Researcher: The surface this antibody Fv covers is a patch of strands and loops on the galactose-binding lectin of Chondrilla caribensis, mixing charged side chains with tryptophans.

The target is: TYAEVESFGVGQSATAVYTAPGDGRDLNITIDADGGYVIHMDYRFDWGGNPSTGKPWEDILILNSKPAQTWGPQQHVNNFYFTPGTHVTLGDKSNDGHFAIIADGIQVATYDHRLPVNSVKEVKFSTTAGSGTDIWDLLLLP

The starting design is: VH: EVTLKESGPALVKPTQTLTLTCTFSGFSLPISGLNFGWIRQPPGKALEWLANIYWDDEKLYNPSLKNRLTISKDTSKNQVVLTMTNMDPVDTATYYCARLGSRIFAVWGQGTMVTVSS VL: DIQMTQSPSSLSASVGDRVTITCLASEDIMIKFAWYQQKPGKAPKLLIYAADLLESGVPSRFSGSGSGTDYTLTISSLQPEDFATYYCQQDLDLLATFGGGTKVEIK

The two are predicted to dock like this:
């Protein structure tokens, strides 16, 4: 699932609205421009329990960019989770110099721009595990 | 504690159908959110992925073997079943089931050796 | 169809050595990538996922790096328990392709 956009500037946001899949899948949100990925968001669901840590979940959000066909350093966010089977939101809002990463209406991280956001032409949503996830919509808000 | 255990025949004759069962237990979360896969390893050789099954009953198969494989899940019995038809001596391998998570195959069963011979 | 080319196929090293194993994908796999360790007679054990994230309980001497098509597993100071076979794996196309393995042997 994808949407073409004329621009993605300060104050605009892109939000995936979806049903959280079970363990073993991930949600990818890619904001694409001519020079590469401005941001690639890879949210991984891990809801099977971990007896070694005592935590029932080990979900992680991985953020990166791909300028000029070369991936940059990863940024990791592990301070929140989604419960499988629930309706959730994950997205980013462009601010001056950075994205605010927003999960269920709460900012969970910031991500500094590594490419100009004014060159954005496309926002893509996908999951790793095929068609089992209901991606409801891309919400573009001014 | 989360565990997976493979069960099935140790010896199968050529042309027969192999049925393997993976029984999982000890998880504290609804199994409807869990995914599983099967991987095999011929003696002395590399790992070969066979099939995955997901919580929503979506299935993926190794394309080179897909006409021989069937994977199914019975969440009420905590079981995943792999069926492989028309077995041949080259299919001799250790067969593993594994839980498929965001960390890919983080939890594996001990494996079960299946020998295909007359 | 994504191919994973793992090298070397085997290596010999001494305790304390720095060991590097590489895996090349036939196309950009977007960090959908993992490393496993397997000892004889045992199931594989996950070491690293998402290219550089260490699985819980794995010693800090193991590290992963790489992106795109090129990925590396490094053992900074080899220990006696690290003699094993190591496999890479991609999961971008959901077919879970494994590399051919690298056997690490005592010199």
């Amino acid at each position: 699932t994808y949407a073409e956009v004329e621009s993605f500037g300060v104050g605009q946001s892109a939000t995936a609205v979806y049903t959280a899949p079970g363990d073993g899948r991930d949600l990818n949100i890619t904001i694409d421009a001519d020079g590469g990925y401005v941001i690639h968001m890879d949210y991984r669901f891990d809801w099977g329990g971990n007896p070694s840590t005592g935590k029932p979940w080990e979900d992680i959000l991985i953020l990166n960019s791909k300028p000029a066909q070369t991936w940059g350093p990863q940024q990791h966010v592990n301070n929140f989770y989604f419960t499988p089977g629930t309706h959730v939101t994950l997205g980013d809002k462009s601010n001056d110099g950075h994205f605010a990463i927003i999960a269920d209406g709460i900012q969970v991280a910031t991500y500094d721009h590594r490419l100009p956001v004014n060159s954005v032409k496309e926002v893509k949503f996908s999951t790793t595990a095929g068609s089992g996830t209901d991606i409801w919509d891309l919400l573009l808000l001014p | 504690e989360v565990t997976l255990k493979e069960s099935g025949p140790a010896l199968v004759k050529p042309t027969q159908t192999l049925t393997l069962t993976c029984t999982f237990s000890g998880f504290s979360l609804p199994i409807s959110g869990l995914n599983f896969g099967w991987i095999r390893q011929p003696p002395g050789k590399a790992l070969e992925w066979l099939a995955n099954i997901y919580w929503d009953d979506e299935k993926l198969y190794n394309p080179s073997l897909k006409n021989r494989l069937t994977i199914s899940k019975d969440t009420s019995k905590n079981q995943v079943v792999l069926t492989m038809t028309n077995m041949d001596p080259v299919d001799t391998a250790t067969y593993y089931c594994a839980r498929l998570g965001s960390r890919i195959f983080a939890v594996w069963g001990q494996g079960t050796m299946v020998t295909v011979s007359s | 169809d994504i191919q994973m080319t793992q090298s070397p196929s085997s290596l010999s090293a001494s305790v304390g050595d720095r060991v590097t194993i590489t895996c090349l994908a036939s196309e950009d796999i977007m960090i959908k990538f993992a490393w496993y360790q397997q000892k004889p007679g045992k199931a594989p054990k996950l070491l690293i996922y998402a290219a550089d994230l260490l699985e819980s309980g794995v010693p800090s001497r193991f590290s992963g790096s790489g992106s795109g098509t090129d990925y590396t597993l490094t053992i900074s100071s080899l220990q006696p328990e690290d003699f094993a076979t190591y496999y890479c794996q991609q999961d971008l196309d959901l077919l879970a392709t494994f590399g051919g393995g690298t056997k690490v042997e005592i010199k």

Modeller: Every structure and outcome here comes from prediction, with no binding measured. Binder residues carry VH or VL and are numbered sequentially along each chain. Each variant is compared with the parent, the best design so far.

Researcher: Where does VL A50S stand relative to the parent?

Modeller: Behind it in predicted binding. VL A50, in CDR-L2, hydrogen-bonds through its backbone to target Q74. Serine could do the same, so its extra hydroxyl may fit poorly, but the variant has no reliable pose to confirm that.

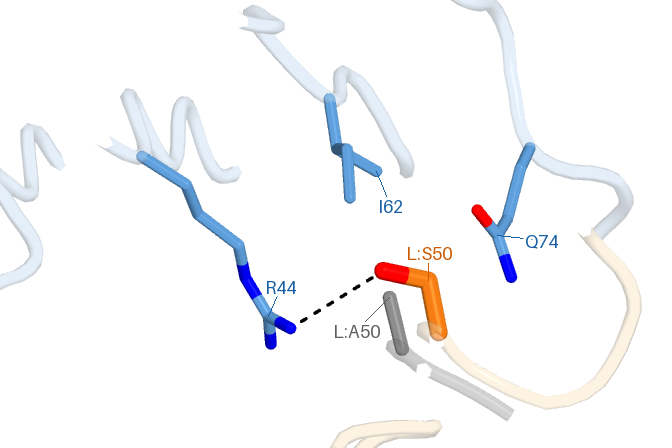
VL A50S near target R44, I62 and Q74, with the old side chain gray, the new one orange and target residues blue. Only one of the repeated predictions is pictured each time, with dashes for its possible hydrogen bonds; some don't hold up in repeat predictions, and the text doesn't count them.

Researcher: Do VH R103D and VL D28F make a better or a worse binder?

Modeller: A far worse one, by prediction, with no dependable placement. VH R103 in CDR-H3 has no steady contact, whereas VL D28 in CDR-L1 forms a salt bridge with target K66 and a hydrogen bond with W71. Phenylalanine's side chain can make neither, though the charge reversal may also hurt.

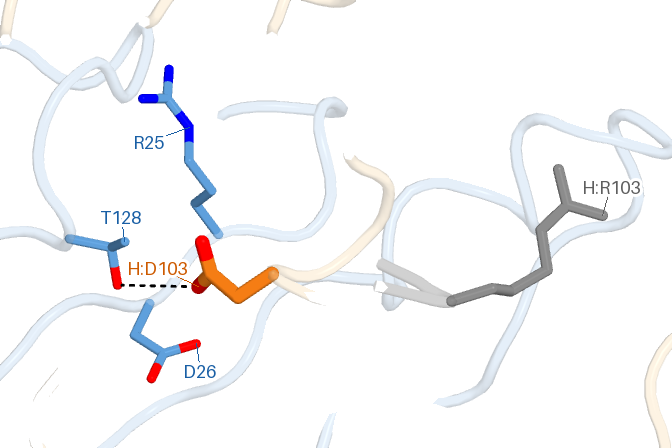
VH R103D with target R25, D26 and T128, the old binder overlaid on the new pose.

Researcher: What is expected of VH E58T with VL K32N?

Modeller: Probably much diminished binding, and the pose is uncertain. VH E58 in CDR-H2 pairs with target R25, and VL K32 in CDR-L1 with target D26 and D42. Neutral replacements forfeit salt bridges on both chains, so neither edit can be blamed alone.

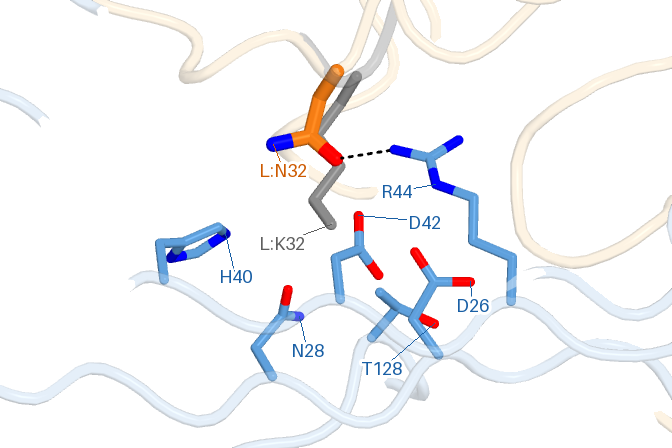
VL K32N among target D26, N28, H40, D42, R44 and T128.

Researcher: Would VH R99N with VH L100N bind more weakly or more strongly?

Modeller: Far more weakly, the prediction suggests. In CDR-H3, VH R99 bridges to target D23 and D46, while VH L100 only grazes target D23 and G24. Losing the positive charge is a plausible cause, but the new contacts cannot be trusted.

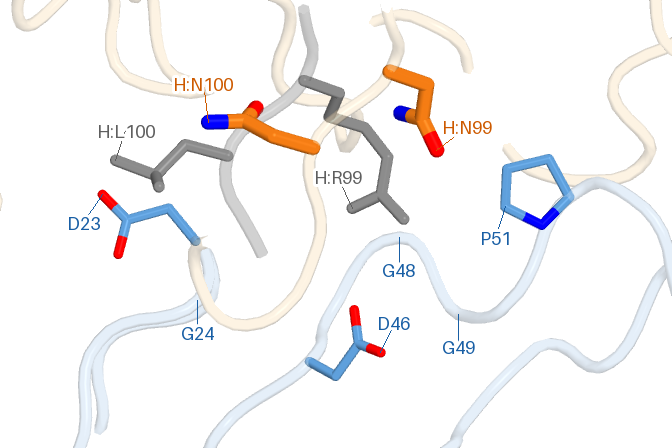
VH R99N and L100N near target D23, G24 and D46.

Researcher: After VL M30E, does binding go down?

Modeller: Yes, predicted binding falls sharply, and no clear pose remains. VL M30 in CDR-L1 lies against target W71. Methionine suits an aromatic surface, whereas glutamate would presumably pay to shed water there.

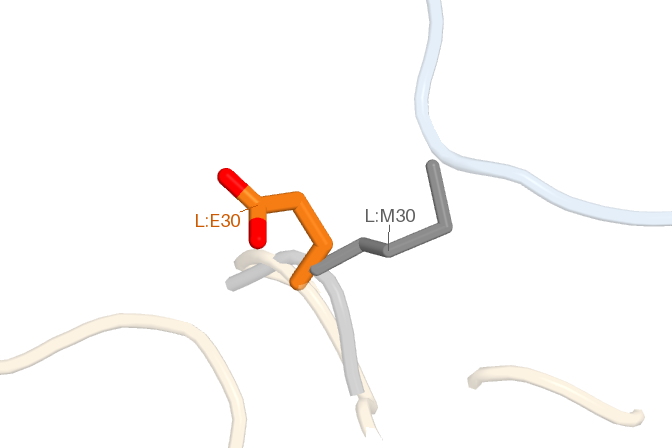
VL M30E, the old binder overlaid on the new pose, with no target residue near enough to draw.

Researcher: Where do VH G101N and VL K32Q leave the design?

Modeller: Far behind the parent, as computed, and without a settled placement. VH G101 in CDR-H3 skims target D23 and G24, where a side chain might crowd the loop. Glutamine at VL 32 also gives up the salt bridges to target D26 and D42. Either could matter.

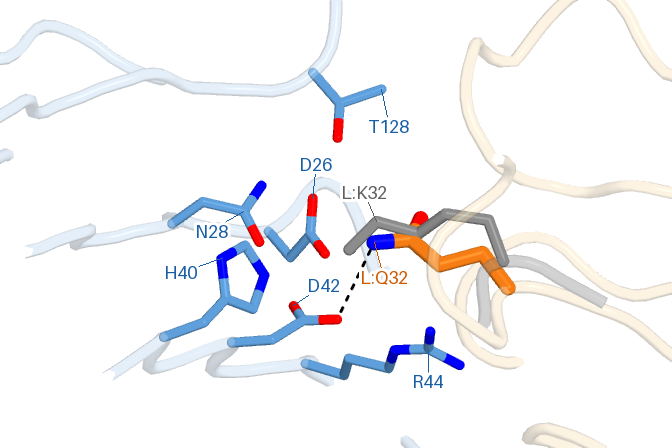
VL K32Q beside target D26, N28, D42 and R44.

Researcher: Is VH L60Y a better or a worse binder?

Modeller: A better one in the prediction, and it becomes the parent. The CDR-H2 leucine has no steady contact, and tyrosine just reaches target A129. Elsewhere, VH R103 meets target E58 and the VL M30 backbone bonds to target R44, while VL K32 loses target N28 and D42. The tyrosine's light touch hardly explains the gain, which may reflect that wider adjustment.

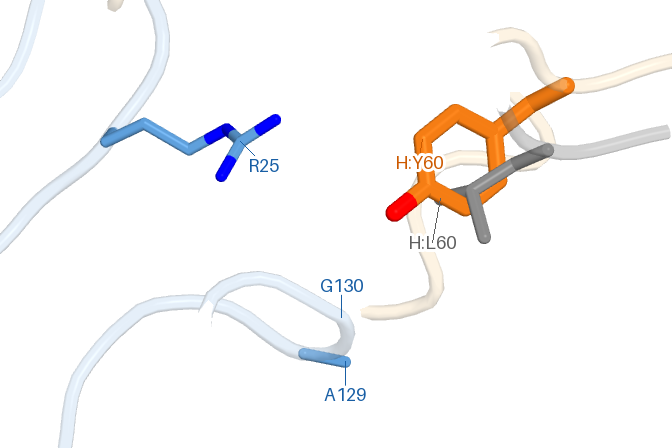
VH L60Y near target R25, A129 and G130.

Researcher: What is the expected outcome of VH R99S with VH R103N?

Modeller: Probably a large loss of binding. In this parent both arginines form salt bridges with target D46, and VH R99 also pairs with target D23. The variant has no credible pose, perhaps because CDR-H3 no longer complements that acidic patch.

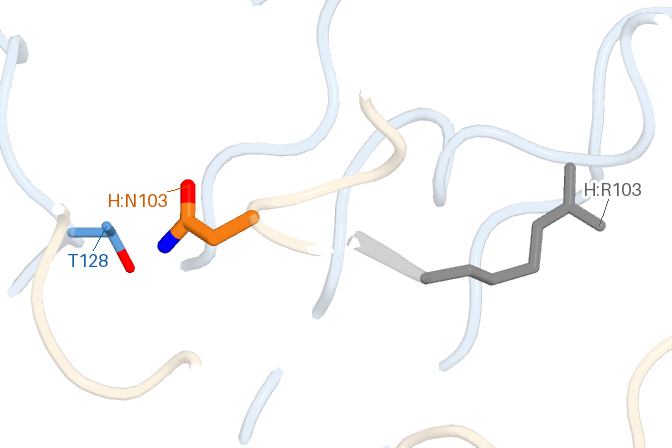
VH R103N with target T128, the old binder overlaid on the new pose.

Researcher: Would VH L34P with VH W55S be weaker or stronger?

Modeller: Slightly stronger, as modelled, so both edits carry forward. Proline in CDR-H1 drops the leucine's faint contact with target G48. In CDR-H2, the tryptophan rests on target P21 and G22, while serine merely brushes D23. The salt bridge from VH R99 to target D23 also goes, so the contacts do not explain the gain.

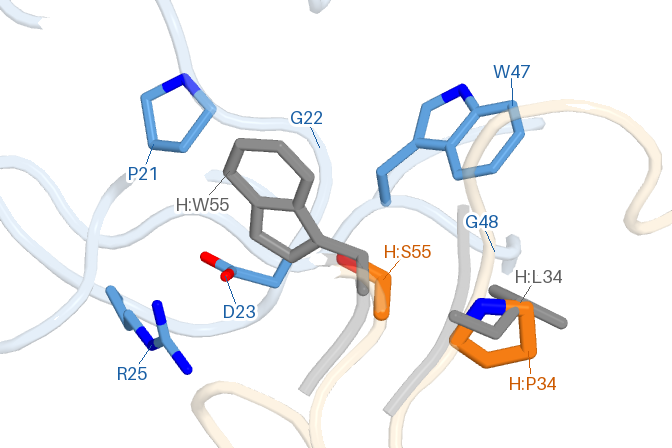
VH W55S and L34P with target P21, G22, D23 and G48.

Researcher: Does binding drop with VL I31D?

Modeller: Yes, it is predicted to drop. This CDR-L1 position keeps its backbone bond to target R44, and aspartate adds a hydrogen bond to target Q74, but the isoleucine's packing against target I62 disappears. The polar bond seems a poor exchange for hydrophobic contact.

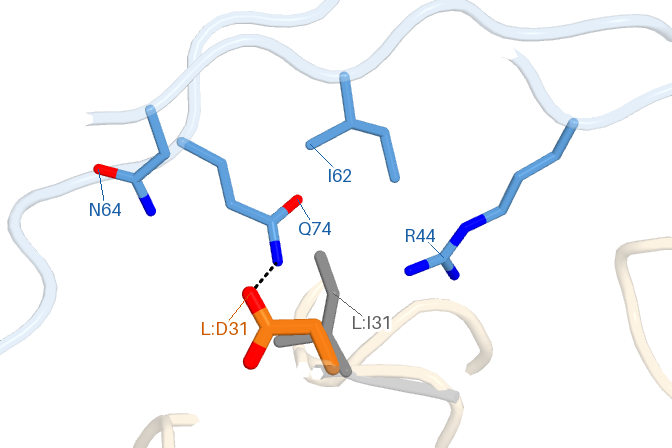
VL I31D among target R44, I62, N64 and Q74.

Researcher: How does VL L53S with VL S56Y compare with the parent?

Modeller: It falls behind in computed binding. In CDR-L2, VL L53 covers target I60 and H76, whereas serine only hydrogen-bonds to H76. Tyrosine makes fuller contact with target S52 and T53, but the backbone bonds from VL M30 and I31 to target R44 are lost. Those losses may outweigh the added packing.

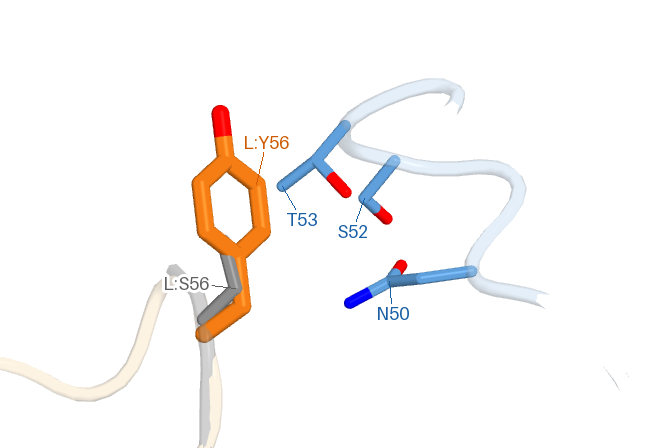
VL S56Y beside target N50, S52 and T53.

Researcher: Does VL M30Y make the binder better or worse?

Modeller: Slightly worse, by prediction. Tyrosine preserves both the packing on target W71 and the backbone bond to R44, which may be why it costs much less than glutamate. The small penalty could arise elsewhere, as the salt bridges from VH D56 to target R25 and VL K32 to target D26 disappear.

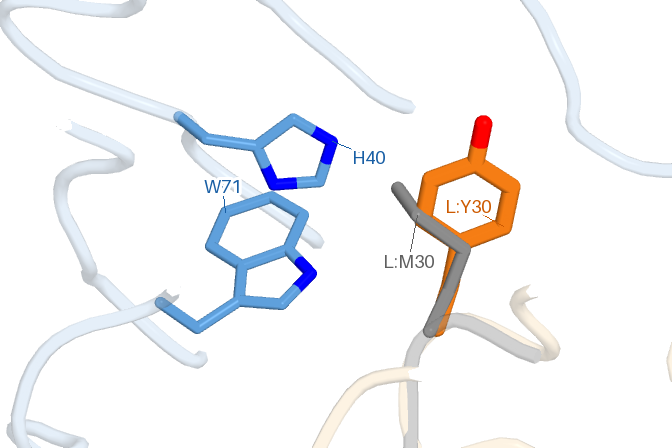
VL M30Y with target H40 and W71.

Researcher: What should we expect from VH N35A with VL K32R?

Modeller: Probably improved binding, and this is the new parent. Alanine in CDR-H1 lightens the asparagine's contact with target D23, while VH S55 gains a backbone hydrogen bond to that residue. Arginine keeps the salt bridge to target D26 and adds a bond to the G24 backbone, though it still sits near positive R44. Its broader hydrogen-bonding group may help, but neither edit is isolated.

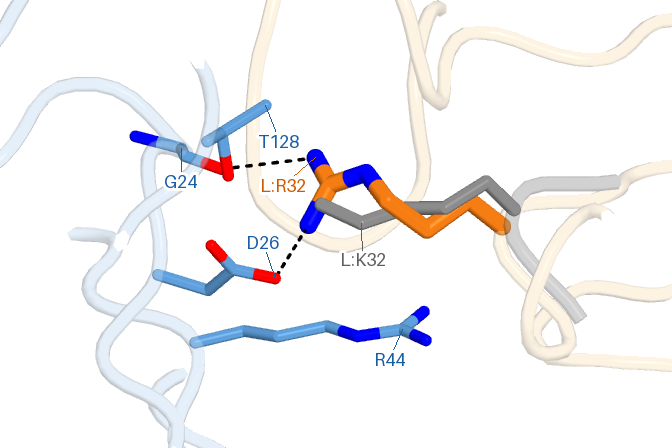
VL K32R among target G24, D26, R44 and T128.

Researcher: Would VH L100N with VL L92H bind more weakly or more strongly?

Modeller: Probably neither; predicted binding is roughly equal, and the parent stays. Asparagine bonds to the target D23 backbone where leucine has no steady contact, and histidine in CDR-L3 grazes target T128 just as leucine does. Lost packing on target W47 and G48 may offset the new bond. This tolerance points toward VH R99N in the earlier pairing, although the parent differs.

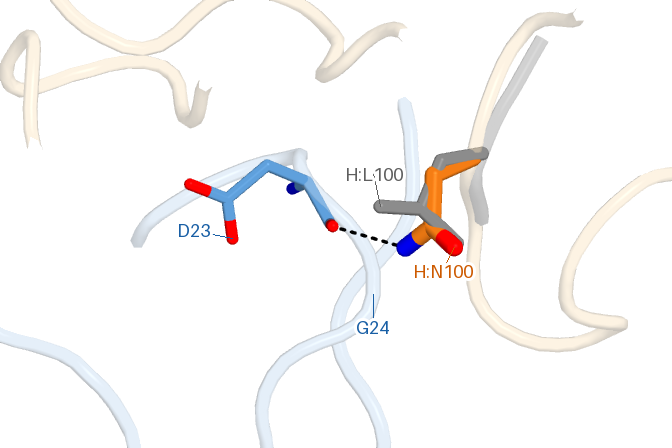
VH L100N next to target D23 and G24.

Researcher: After VH E58D and VL E55Q, does binding go down?

Modeller: No, it is predicted to stay level, and neither edit is kept. The shorter aspartate still pairs with target R25 but leaves G130. Glutamine in CDR-L2 loses a hydrogen bond to target N50 while removing a negative charge near target E58, effects that may cancel.

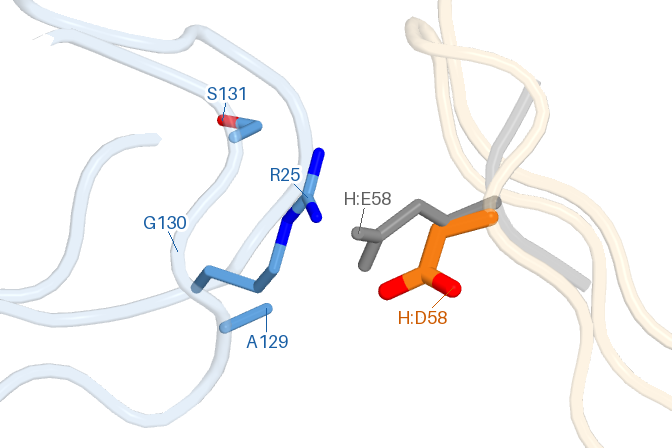
VH E58D near target R25, A129, G130 and S131.

Researcher: Where does VL R32N stand?

Modeller: Level with the parent in modelled binding, so arginine stays. Asparagine gives up target G24 and D26 but hydrogen-bonds to R44, replacing a likely repulsion with an attraction. Positive charge therefore seems dispensable here in this parent, which cautions against blaming VL 32 alone for the earlier paired losses.

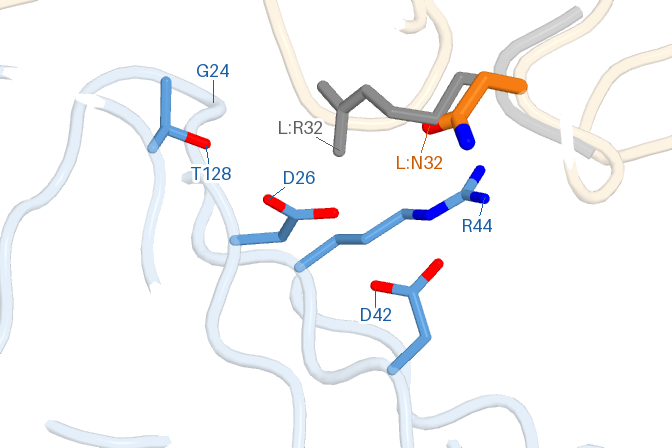
VL R32N among target G24, D26, D42 and R44.

Researcher: Do VH G101Q and VH R103N give a better or a worse binder?

Modeller: A far worse one, as predicted, whose position on the target is unresolved. The glycine lies lightly against target G24 and D46, and the arginine forms a salt bridge with target E58. Added bulk, lost charge or both could unsettle CDR-H3.

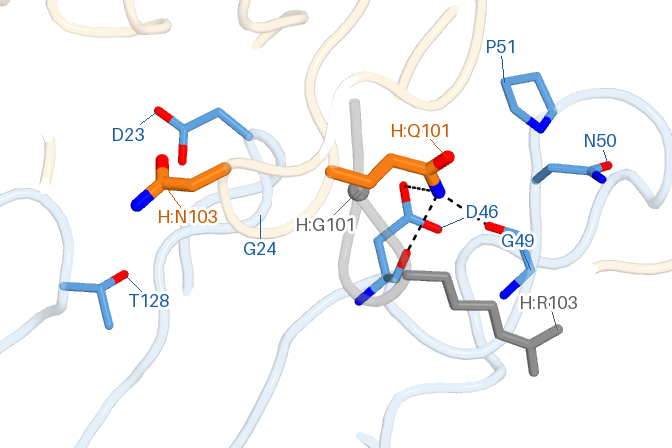
VH G101Q and R103N with target D23, G24, D46 and N50.

Researcher: What is the outlook for VH R99S with VH S102Y?

Modeller: Greatly diminished binding is expected. Serine loses the arginine's hold on target D46, G48 and G49. VH S102, also in CDR-H3, hydrogen-bonds to target D46 and the E58 backbone; tyrosine instead spreads over target R44, F45, D46 and I60, with a backbone bond to F45. The pose shifts, and the extra packing apparently cannot replace the polar network.

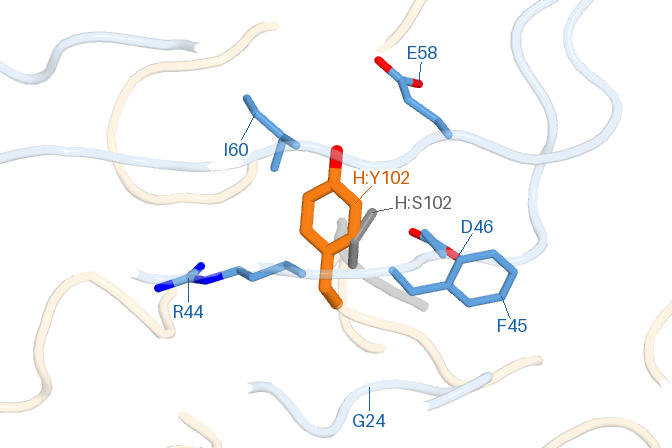
VH S102Y among target R44, F45, D46, E58 and I60.

Researcher: Which design is best overall?

Modeller: The one carrying VH L34P, N35A, W55S and L60Y with VL K32R. It is predicted to bind far better than the start, and its modelled interface is confident.

Its sequence is: VH: EVTLKESGPALVKPTQTLTLTCTFSGFSLPISGPAFGWIRQPPGKALEWLANIYSDDEKYYNPSLKNRLTISKDTSKNQVVLTMTNMDPVDTATYYCARLGSRIFAVWGQGTMVTVSS VL: DIQMTQSPSSLSASVGDRVTITCLASEDIMIRFAWYQQKPGKAPKLLIYAADLLESGVPSRFSGSGSGTDYTLTISSLQPEDFATYYCQQDLDLLATFGGGTKVEIK

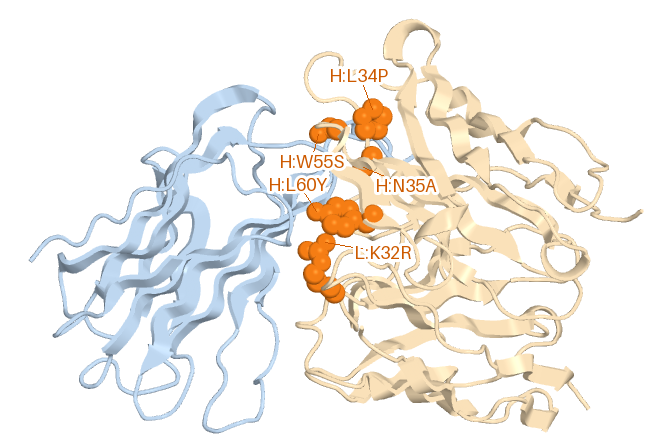
The whole final complex, with the target pale blue, the binder pale orange and side chains that differ from the start as orange spheres.

Researcher: What does this target want from a binder?

Modeller: The predictions favor a positive CDR-H3, with VH R99 at target D46 and VH R103 at target E58, and small residues at VH 101 and 102 between them. Every variant removing either arginine fares far worse, though always alongside another edit. In CDR-H2 they favor acids facing target R25, with either length apparently tolerated at VH 58, and tyrosine at VH 60, which in the final design bonds to the target A129 backbone.

On VL, they favor hydrophobic side chains at 30, 31 and 53, toward target W71, I62 and H76, and appear to favor keeping VL D28 opposite target K66. VL 32 can take arginine to reach target D26 or asparagine to engage target R44. The things to avoid are acids at VL 30 or 31, serine in place of VL A50, and stripping CDR-H3 of its positive charge.